Client: A lone tryptophan sits among basic residues at this site on Gp8.1. What are we starting from?

Target: MKKGTTVAKKVAKPEALEPRIHIDEFLKLHSGLNEIRQSGFRALSKGKVWMRKSQWEEILKQYIEGV

Antibody Fv: VH: QVQLPESGPRLVKPSETLSLTCSVSGESINNVGDEWTWIRQHPGKGLEWIGNILPDGYTAYSPSLKTRLTISIDTSKNQFYLRLNSATAADTAVYYCARYGDIPTPSGGNVDAMDVWGQGTTVTVSS VL: DIVMTQSPLSLPVTPGEPASISCRSSQSLRSSDGFYPLDWYLQKPGQSPQLLIYLASNRASGVPDRFSGSGSGTYFTLKISRVEAEDVGVYYCMQILQDPETFGQGTKVEIK

Co-folded model of the target and the binder:
């Protein structure tokens, strides 16, 4: 995930950083993925388990877009 | 290996801006899973969290510093920065940058923790 | 804000003896998925802090197995089964459950 993922350079909204959440909570409540696709997402995340929600959302966007 | 040297002026006059740079070597600062942190330690005191920044520029700030604080990132230079406006003697401290990076667990899975710290730089705010 | 309170603040030890440091949080550190984002750091004299324990009980890479972490809810413990001279320094607990991220006051471990 780290080596194959590039964060787009852009303006960010300061002071809006959301609390960290566990990958299981993100996948169950926020991803919209069925269990098979959740397994693929975990593989893409390279074992990461605790991150900010926006970091999970960026990985999810890349996963859905097929990259 | 990843290293995080801090740099910037070591003496700052009151009311001026304290500015520091953390230069990241050994990996790209632009990894979606990484989070970058400033910590300080007042003379003879404990550690105090200042704030975090993500590679896309989102930040979280200590409430006590928030009104004077800007943390920014330049992924093309592999650096992130601390600016603290209107410095006072109370800002005299050792300043560290650190990385929240992937830490493998024995049971599998990686977690975030501050696994890499800079060496620290002392900033004195004094006339 | 979550206040982290360490005890004791000073811990003189004899090499070869066990040591125990506690860390109490003002509210539960249990995440919604049931783990505890509570880390321990050691700052040896003249050095930057280094990670010892993460998620309450996991040793960081290269940390000797004489160090162990435990706890749940609001009460956490770092234990050193047999203190060595190289273990002197200030130990900090830290929570990252919510912002602002907060440290305990530190526990200074020194050889008596």
């Amino acid at each position: 995930m780290k080596k194959g993922t590039t964060v787009a350079k852009k303006v960010a909204k300061p002071e809006a950083l959301e609390p960290r959440i566990h990958i299981d909570e993100f996948l169950k409540l926020h991803s919209g993925l069925n269990e098979i696709r959740q397994s693929g997402f975990r593989a893409l995340s390279k074992g990461k388990v605790w991150m900010r929600k926006s970091q999970w959302e960026e990985i999810l966007k890349q996963y859905i877009e097929g990259v | 290996q990843v290293q995080l040297p801090e740099s910037g002026p070591r003496l700052v006059k009151p009311s001026e801006t304290l500015s520091l740079t953390c230069s990241v070597s050994g990996e790209s600062i632009n990894n979606v899973g990484d989070e970058w942190t400033w910590i300080r330690q007042h003379p003879g005191k404990g550690l105090e969290w200042i704030g975090n920044i993500l590679p896309d520029g989102y930040t979280a700030y200590s409430p006590s510093l928030k009104t004077r604080l800007t943390i920014s990132i330049d992924t093309s230079k592999n650096q992130f920065y601390l600016r603290l406006n209107s410095a006072t003697a109370a800002d005299t401290a050792v300043y560290y940058c650190a990385r929240y990076g992937d830490i493998p667990t024995p049971s599998g899975g990686n977690v975030d923790a501050m696994d890499v710290w800079g060496q620290g730089t002392t900033v004195t705010v004094s006339s | 804000d979550i206040v982290m309170t360490q005890s004791p603040l000073s811990l003189p030890v004899t090499p070869g003896e066990p040591a125990s440091i506690s860390c109490r949080s003002s509210q539960s550190l249990r995440s919604s998925d049931g783990f505890y984002p509570l880390d321990w750091y050691l700052q040896k004299p003249g050095q930057s802090p280094q990670l010892l324990i993460y998620l309450a009980s996991n040793r960081a890479s290269g940390v000797p197995d004489r160090f162990s972490g435990s706890g749940s809810g609001t009460y956490f413990t770092l234990k050193i089964s047999r203190v060595e001279a190289e273990d002197v320094g200030v130990y900090y607990c830290m929570q990252i459950l919510q912002d602002p991220e907060t440290f305990g006051q530190g526990t200074k471990v020194e050889i008596k």

Consultant: That is target Trp50, and light Ser31, Phe35 and Pro37 rest against it. Nearby, target Arg20, Lys48 and Arg52 pair with acidic antibody side chains. Numbering is sequential along each chain. All structures and effects here are computed, with none measured experimentally.

Client: What does heavy glutamate 27 to glutamine do?

Consultant: It is expected to enhance affinity, and this candidate becomes the reference. Neither side chain steadily touches the target. Elsewhere, heavy Tyr100, Asn110 and Val111 gain hydrogen bonds while heavy Asp102 loses its salt bridge to target Lys48, so any cause seems indirect.

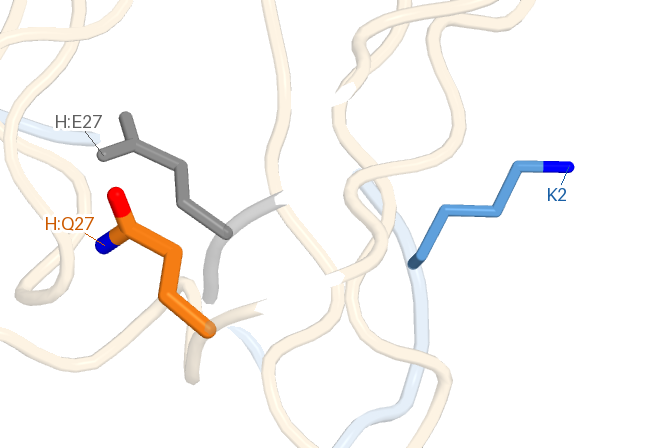
Heavy glutamate 27 to glutamine with target Lys2, showing the old side chain in gray, the new in orange and the target in blue. In every panel, a dashed line is a polar contact in that particular model; the text follows the consensus of the predictions, so the two can differ.

Client: And heavy leucine 54 to proline?

Consultant: Predicted affinity falls sharply, and no reliable pose emerges. The leucine lies against target Leu17 and Gln55. Proline probably removes that packing and may distort the backbone.

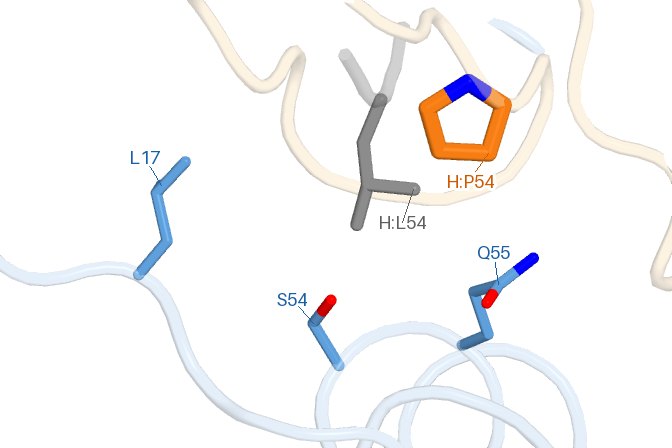
Heavy leucine 54 to proline with target Leu17, Ser54 and Gln55.

Client: What about light aspartate 33 to histidine?

Consultant: Predicted affinity holds about level, so the reference stays. Aspartate hydrogen-bonds to target His22 but sits near the like-charged Asp24. Histidine touches both, plus Glu25, without that bond. Relieving the repulsion may just offset the loss.

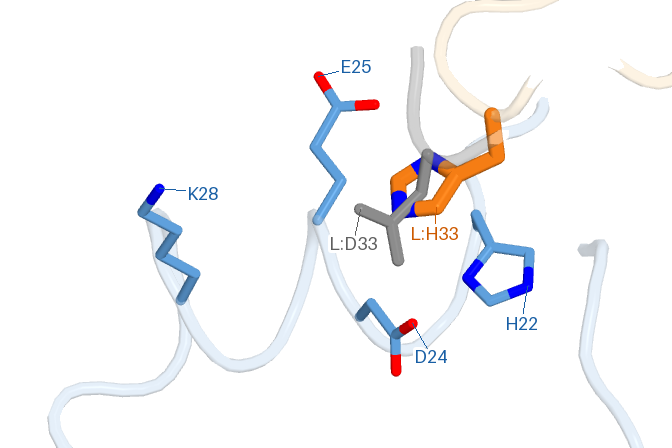
Light aspartate 33 to histidine with target His22, Asp24 and Glu25.

Client: Suppose light phenylalanine 35 goes to tyrosine, and light isoleucine 96 to leucine?

Consultant: The pair is expected to reduce affinity. Tyr35 gains a hydrogen bond to target Asp24 but leaves Val49, while Leu96 keeps the backbone bond to target Trp50 but stops packing against it. The lost nonpolar contact may outweigh the new bond.

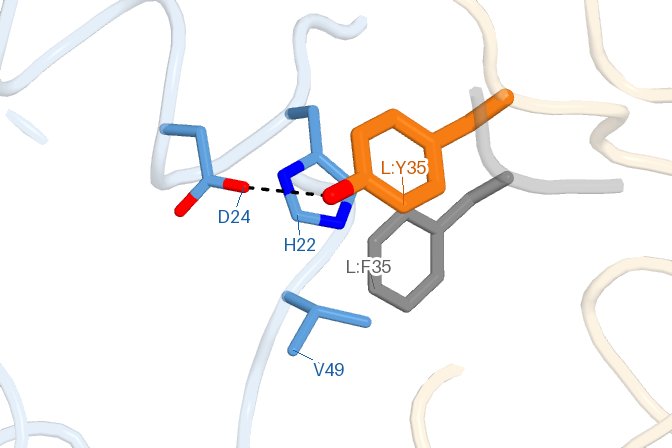
Light phenylalanine 35 to tyrosine with target His22, Asp24 and Val49.

Client: How about light serine 31 to threonine with light aspartate 33 to histidine?

Consultant: Predicted affinity is essentially unchanged. Thr31 meets target Trp50 as serine does, and His33 now hydrogen-bonds to target His22 and Asp24. Heavy Tyr100 and Asp112 lose bonds to the target backbone, perhaps cancelling any benefit.

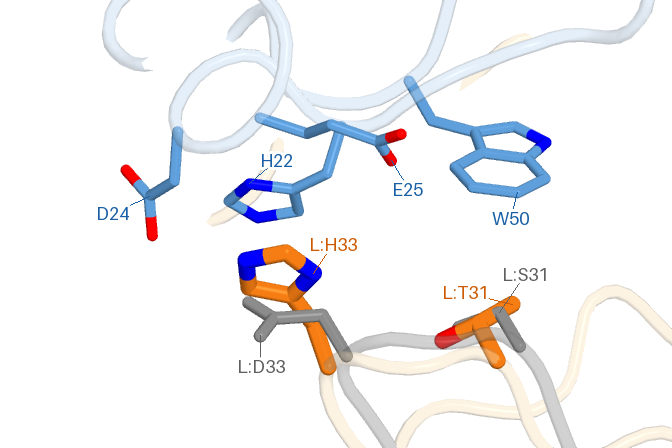
Light serine 31 to threonine and aspartate 33 to histidine with target His22, Asp24, Glu25 and Trp50, the old binder overlaid on the new pose.

Client: Take heavy alanine 60 to phenylalanine, light serine 32 to arginine and light aspartate 33 to histidine.

Consultant: Predicted affinity rises, the pose shifts, and all three carry forward. Where Ser32 only hydrogen-bonds to target Glu25, arginine forms salt bridges with Glu18 and Glu25. His33 bonds to target Glu25 and the His22 backbone, and heavy position 60 trades target Leu17 for Arg52. A positive charge plausibly suits this acidic patch, though the arginine is never tested alone.

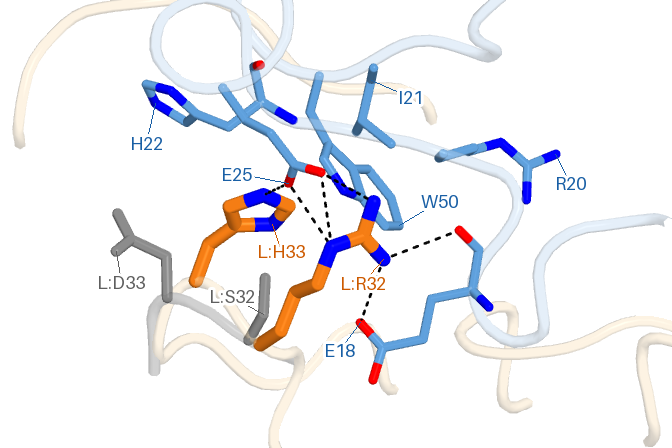
Light serine 32 to arginine and aspartate 33 to histidine with target Glu18, His22 and Glu25, the old binder overlaid on the new pose.

Client: What follows from heavy phenylalanine 60 to isoleucine plus heavy aspartate 112 to asparagine?

Consultant: Together they are expected to enhance affinity, giving a new reference. Isoleucine packs against target Arg52, as phenylalanine does. Asn112 gives up salt bridges to target Arg20 and Lys48 and only grazes Trp50 and Met51. These contacts don't explain the gain.

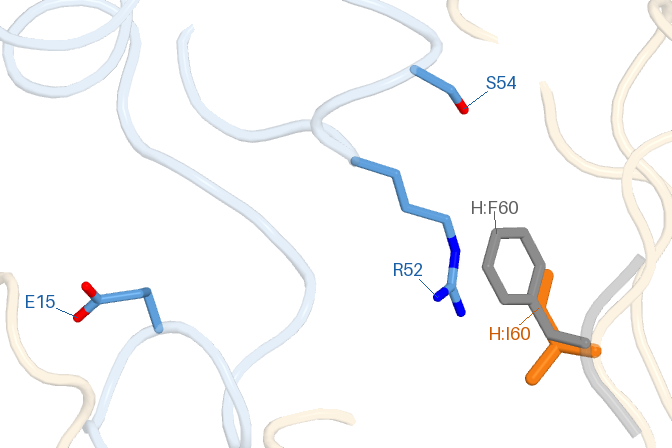
Heavy phenylalanine 60 to isoleucine with target Glu15, Arg52 and Ser54.

Client: And heavy tyrosine 100 to histidine, heavy glycine 109 to isoleucine and light aspartate 99 to histidine?

Consultant: Predicted affinity falls steeply, with no trustworthy pose. In the reference, Tyr100 leans on target Arg20, Gly109 skims Gly47 and Val49, and Asp99 pairs with Arg52. Disturbing the arginine contacts is a plausible cause, but the changes can't be separated.

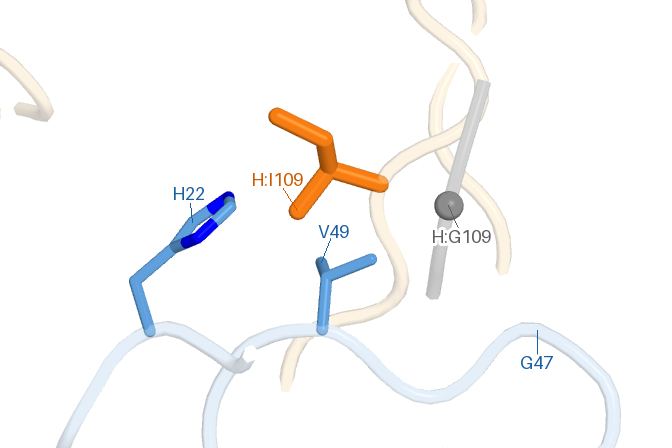
Heavy glycine 109 to isoleucine with target His22, Gly47 and Val49, the variant overlaid on the earlier pose.

Client: What if heavy glycine 33 goes to serine and heavy glycine 109 to aspartate?

Consultant: Predicted affinity rises, and both join the reference. The glycines hardly reach the target, whereas Ser33 packs against its Lys48 and Asp109 against its Val49. Heavy Val111 and Asn112 also gain hydrogen bonds to Lys48. A snugger fit there may outweigh light Glu101 losing its salt bridge to target Arg52.

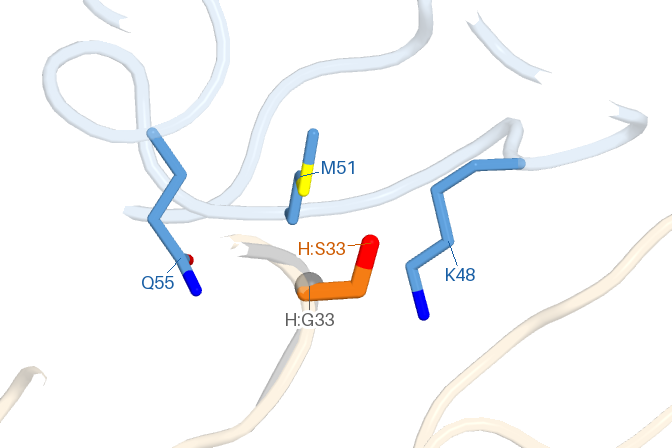
Heavy glycine 33 to serine with target Lys48, Met51 and Gln55.

Client: How does heavy aspartate 102 to phenylalanine fare with light phenylalanine 35 to tyrosine?

Consultant: This candidate is expected to reduce affinity. Phe102 touches target Lys48 and Met51 but cannot keep the salt bridge, and heavy Val111 and Asn112 lose their bonds to the lysine. Tyr35 stays on target Trp50 and adds His22. The weaker polar hold on Lys48 may matter, though Tyr35 also appears in an earlier decline.

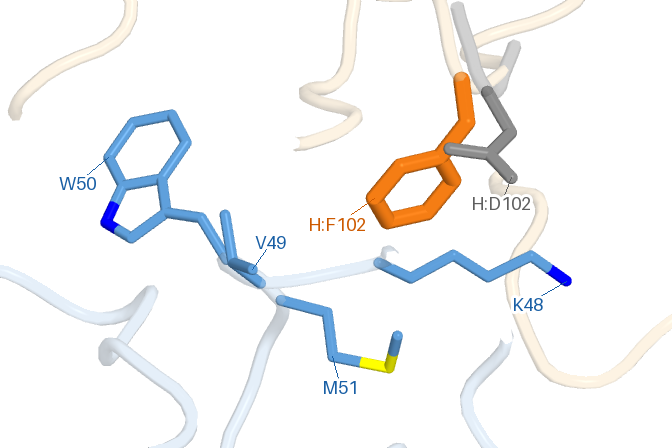
Heavy aspartate 102 to phenylalanine with target Lys48, Val49, Trp50 and Met51.

Client: Consider heavy serine 33 to threonine, light arginine 32 to lysine and light proline 37 to glutamine.

Consultant: Here predicted affinity falls. Thr33 adds contact with target Met51, but Lys32 loses the salt bridge to target Glu18 while keeping Glu25, and Gln37 scarcely meets target Trp50, where proline packs. Arginine's broader charged tip may span the glutamates better, though any of these changes could contribute.

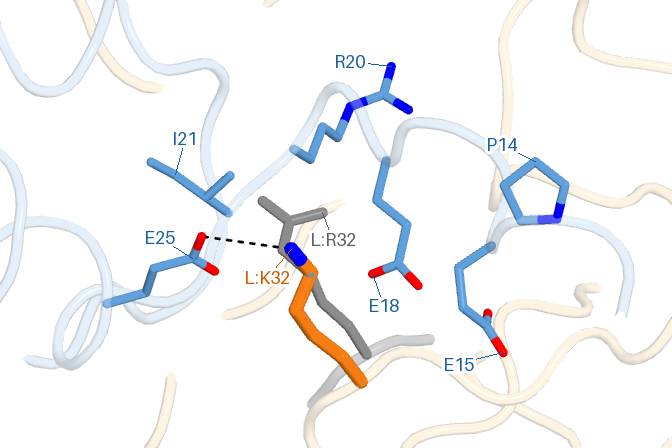
Light arginine 32 to lysine with target Glu15, Glu18 and Glu25.

Client: And heavy threonine 59 to lysine?

Consultant: Predicted affinity barely moves, and the reference stands. Light Glu101 regains target Arg52, but neither residue at position 59 has a lasting target contact.

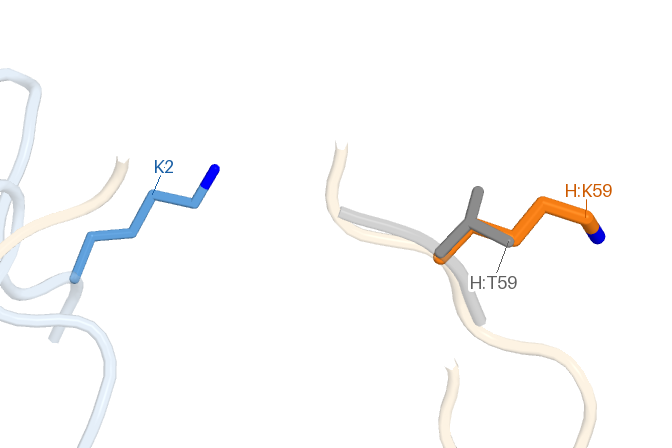
Heavy threonine 59 to lysine with target Lys2.

Client: What about heavy tyrosine 58 to serine with heavy tyrosine 100 to proline?

Consultant: They are expected to reduce affinity greatly. Position 58 has little contact either way, but Pro100 abandons target Arg20 and merely brushes Lys48. The pose shifts, and heavy Val32 and Leu54 lose packing. Proline may reshape the loop as well as removing the ring.

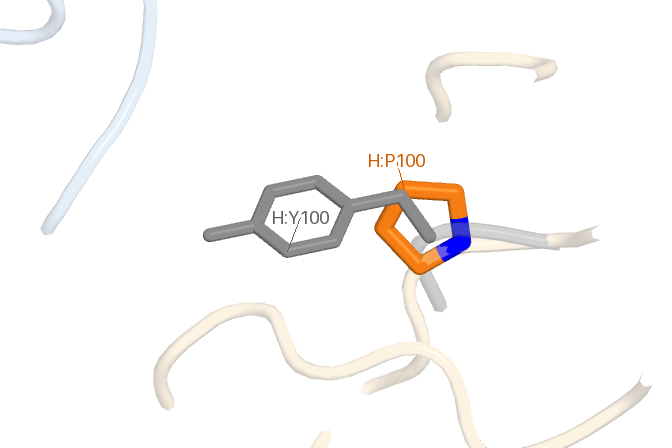
Heavy tyrosine 100 to proline, the old binder overlaid on the new pose, with no target residue close enough to draw.

Client: Then heavy aspartate 109 to threonine and heavy valine 111 to leucine?

Consultant: Predicted affinity stays much the same, so neither is kept. Thr109 touches target Val49 as aspartate does, suggesting that charge is dispensable there. Position 111 exchanges its backbone bond to target Lys48 for packing against Val49 and Trp50.

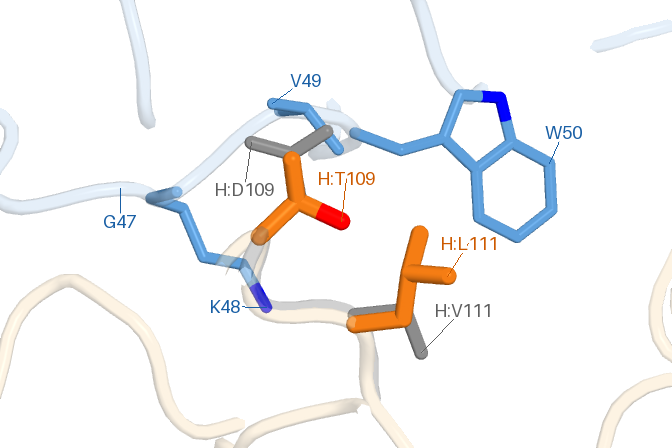
Heavy aspartate 109 to threonine and valine 111 to leucine with target Gly47, Lys48, Val49 and Trp50.

Client: And heavy aspartate 102 to glutamate with light aspartate 99 to methionine?

Consultant: Predicted affinity falls drastically, leaving no credible pose. The aspartates pair with target Lys48 and Arg52, respectively. Glutamate keeps the charge with a longer reach, while methionine removes it. Both candidates replacing light Asp99 lose the pose, which hints at its importance without isolating it.

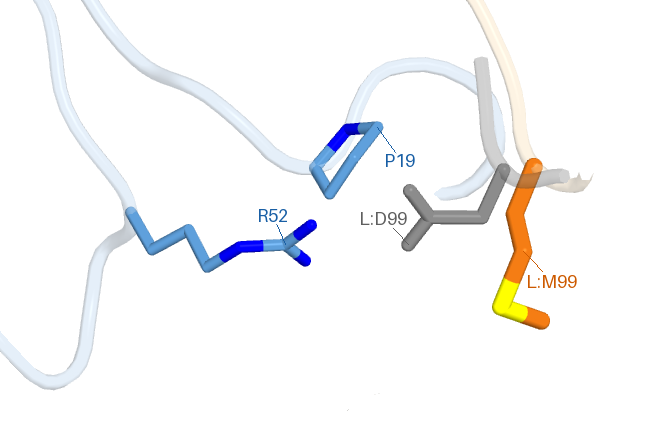
Light aspartate 99 to methionine with target Pro19 and Arg52, the variant overlaid on the earlier pose.

Client: Which design is best overall?

Consultant: The one carrying heavy Gln27, Ser33, Ile60, Asp109 and Asn112 with light Arg32 and His33. Its predicted affinity is far above the starting design's, and its interface is modelled with confidence.

Sequence: VH: QVQLPESGPRLVKPSETLSLTCSVSGQSINNVSDEWTWIRQHPGKGLEWIGNILPDGYTIYSPSLKTRLTISIDTSKNQFYLRLNSATAADTAVYYCARYGDIPTPSGDNVNAMDVWGQGTTVTVSS VL: DIVMTQSPLSLPVTPGEPASISCRSSQSLRSRHGFYPLDWYLQKPGQSPQLLIYLASNRASGVPDRFSGSGSGTYFTLKISRVEAEDVGVYYCMQILQDPETFGQGTKVEIK

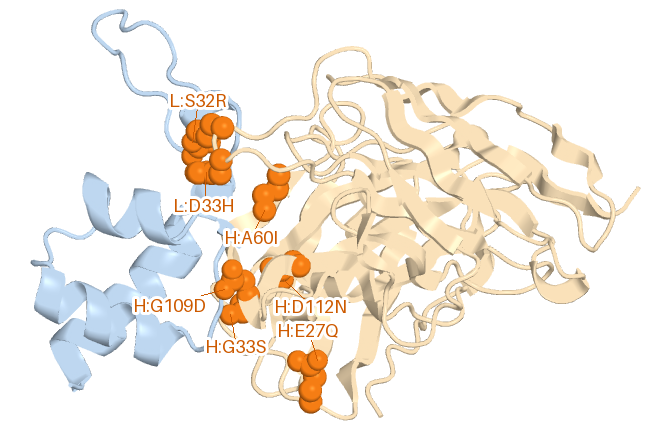
The final complex, with the target pale blue, the binder pale orange and side chains that differ from the start as orange spheres.

Client: So what does this target want?

Consultant: The predictions favor acidic partners for its basic residues: heavy Glu35 and light Asp99 for Arg52, heavy Glu35 and light Glu101 for Arg20, and heavy Asp102 for Lys48. Not every acid is needed, since heavy 112 accepts asparagine. For target Glu18 and Glu25, they favor arginine at light 32.

The favored packing puts light Phe35 and Pro37 on target Trp50, heavy Tyr100 on Arg20, and heavy Leu54 and Ile60 on Arg52. Heavy Val32 covers the target helix around Gln55, small polar residues at heavy 33 and 109 meet Lys48 and Val49, and heavy Asn110 pairs backbones with Gly47 and Val49.

The clearest thing to avoid is proline at heavy 54. Replacing heavy Tyr100, heavy Asp102 or light Asp99, or putting tyrosine at light 35, also looks unfavorable, though that evidence comes only from combined changes.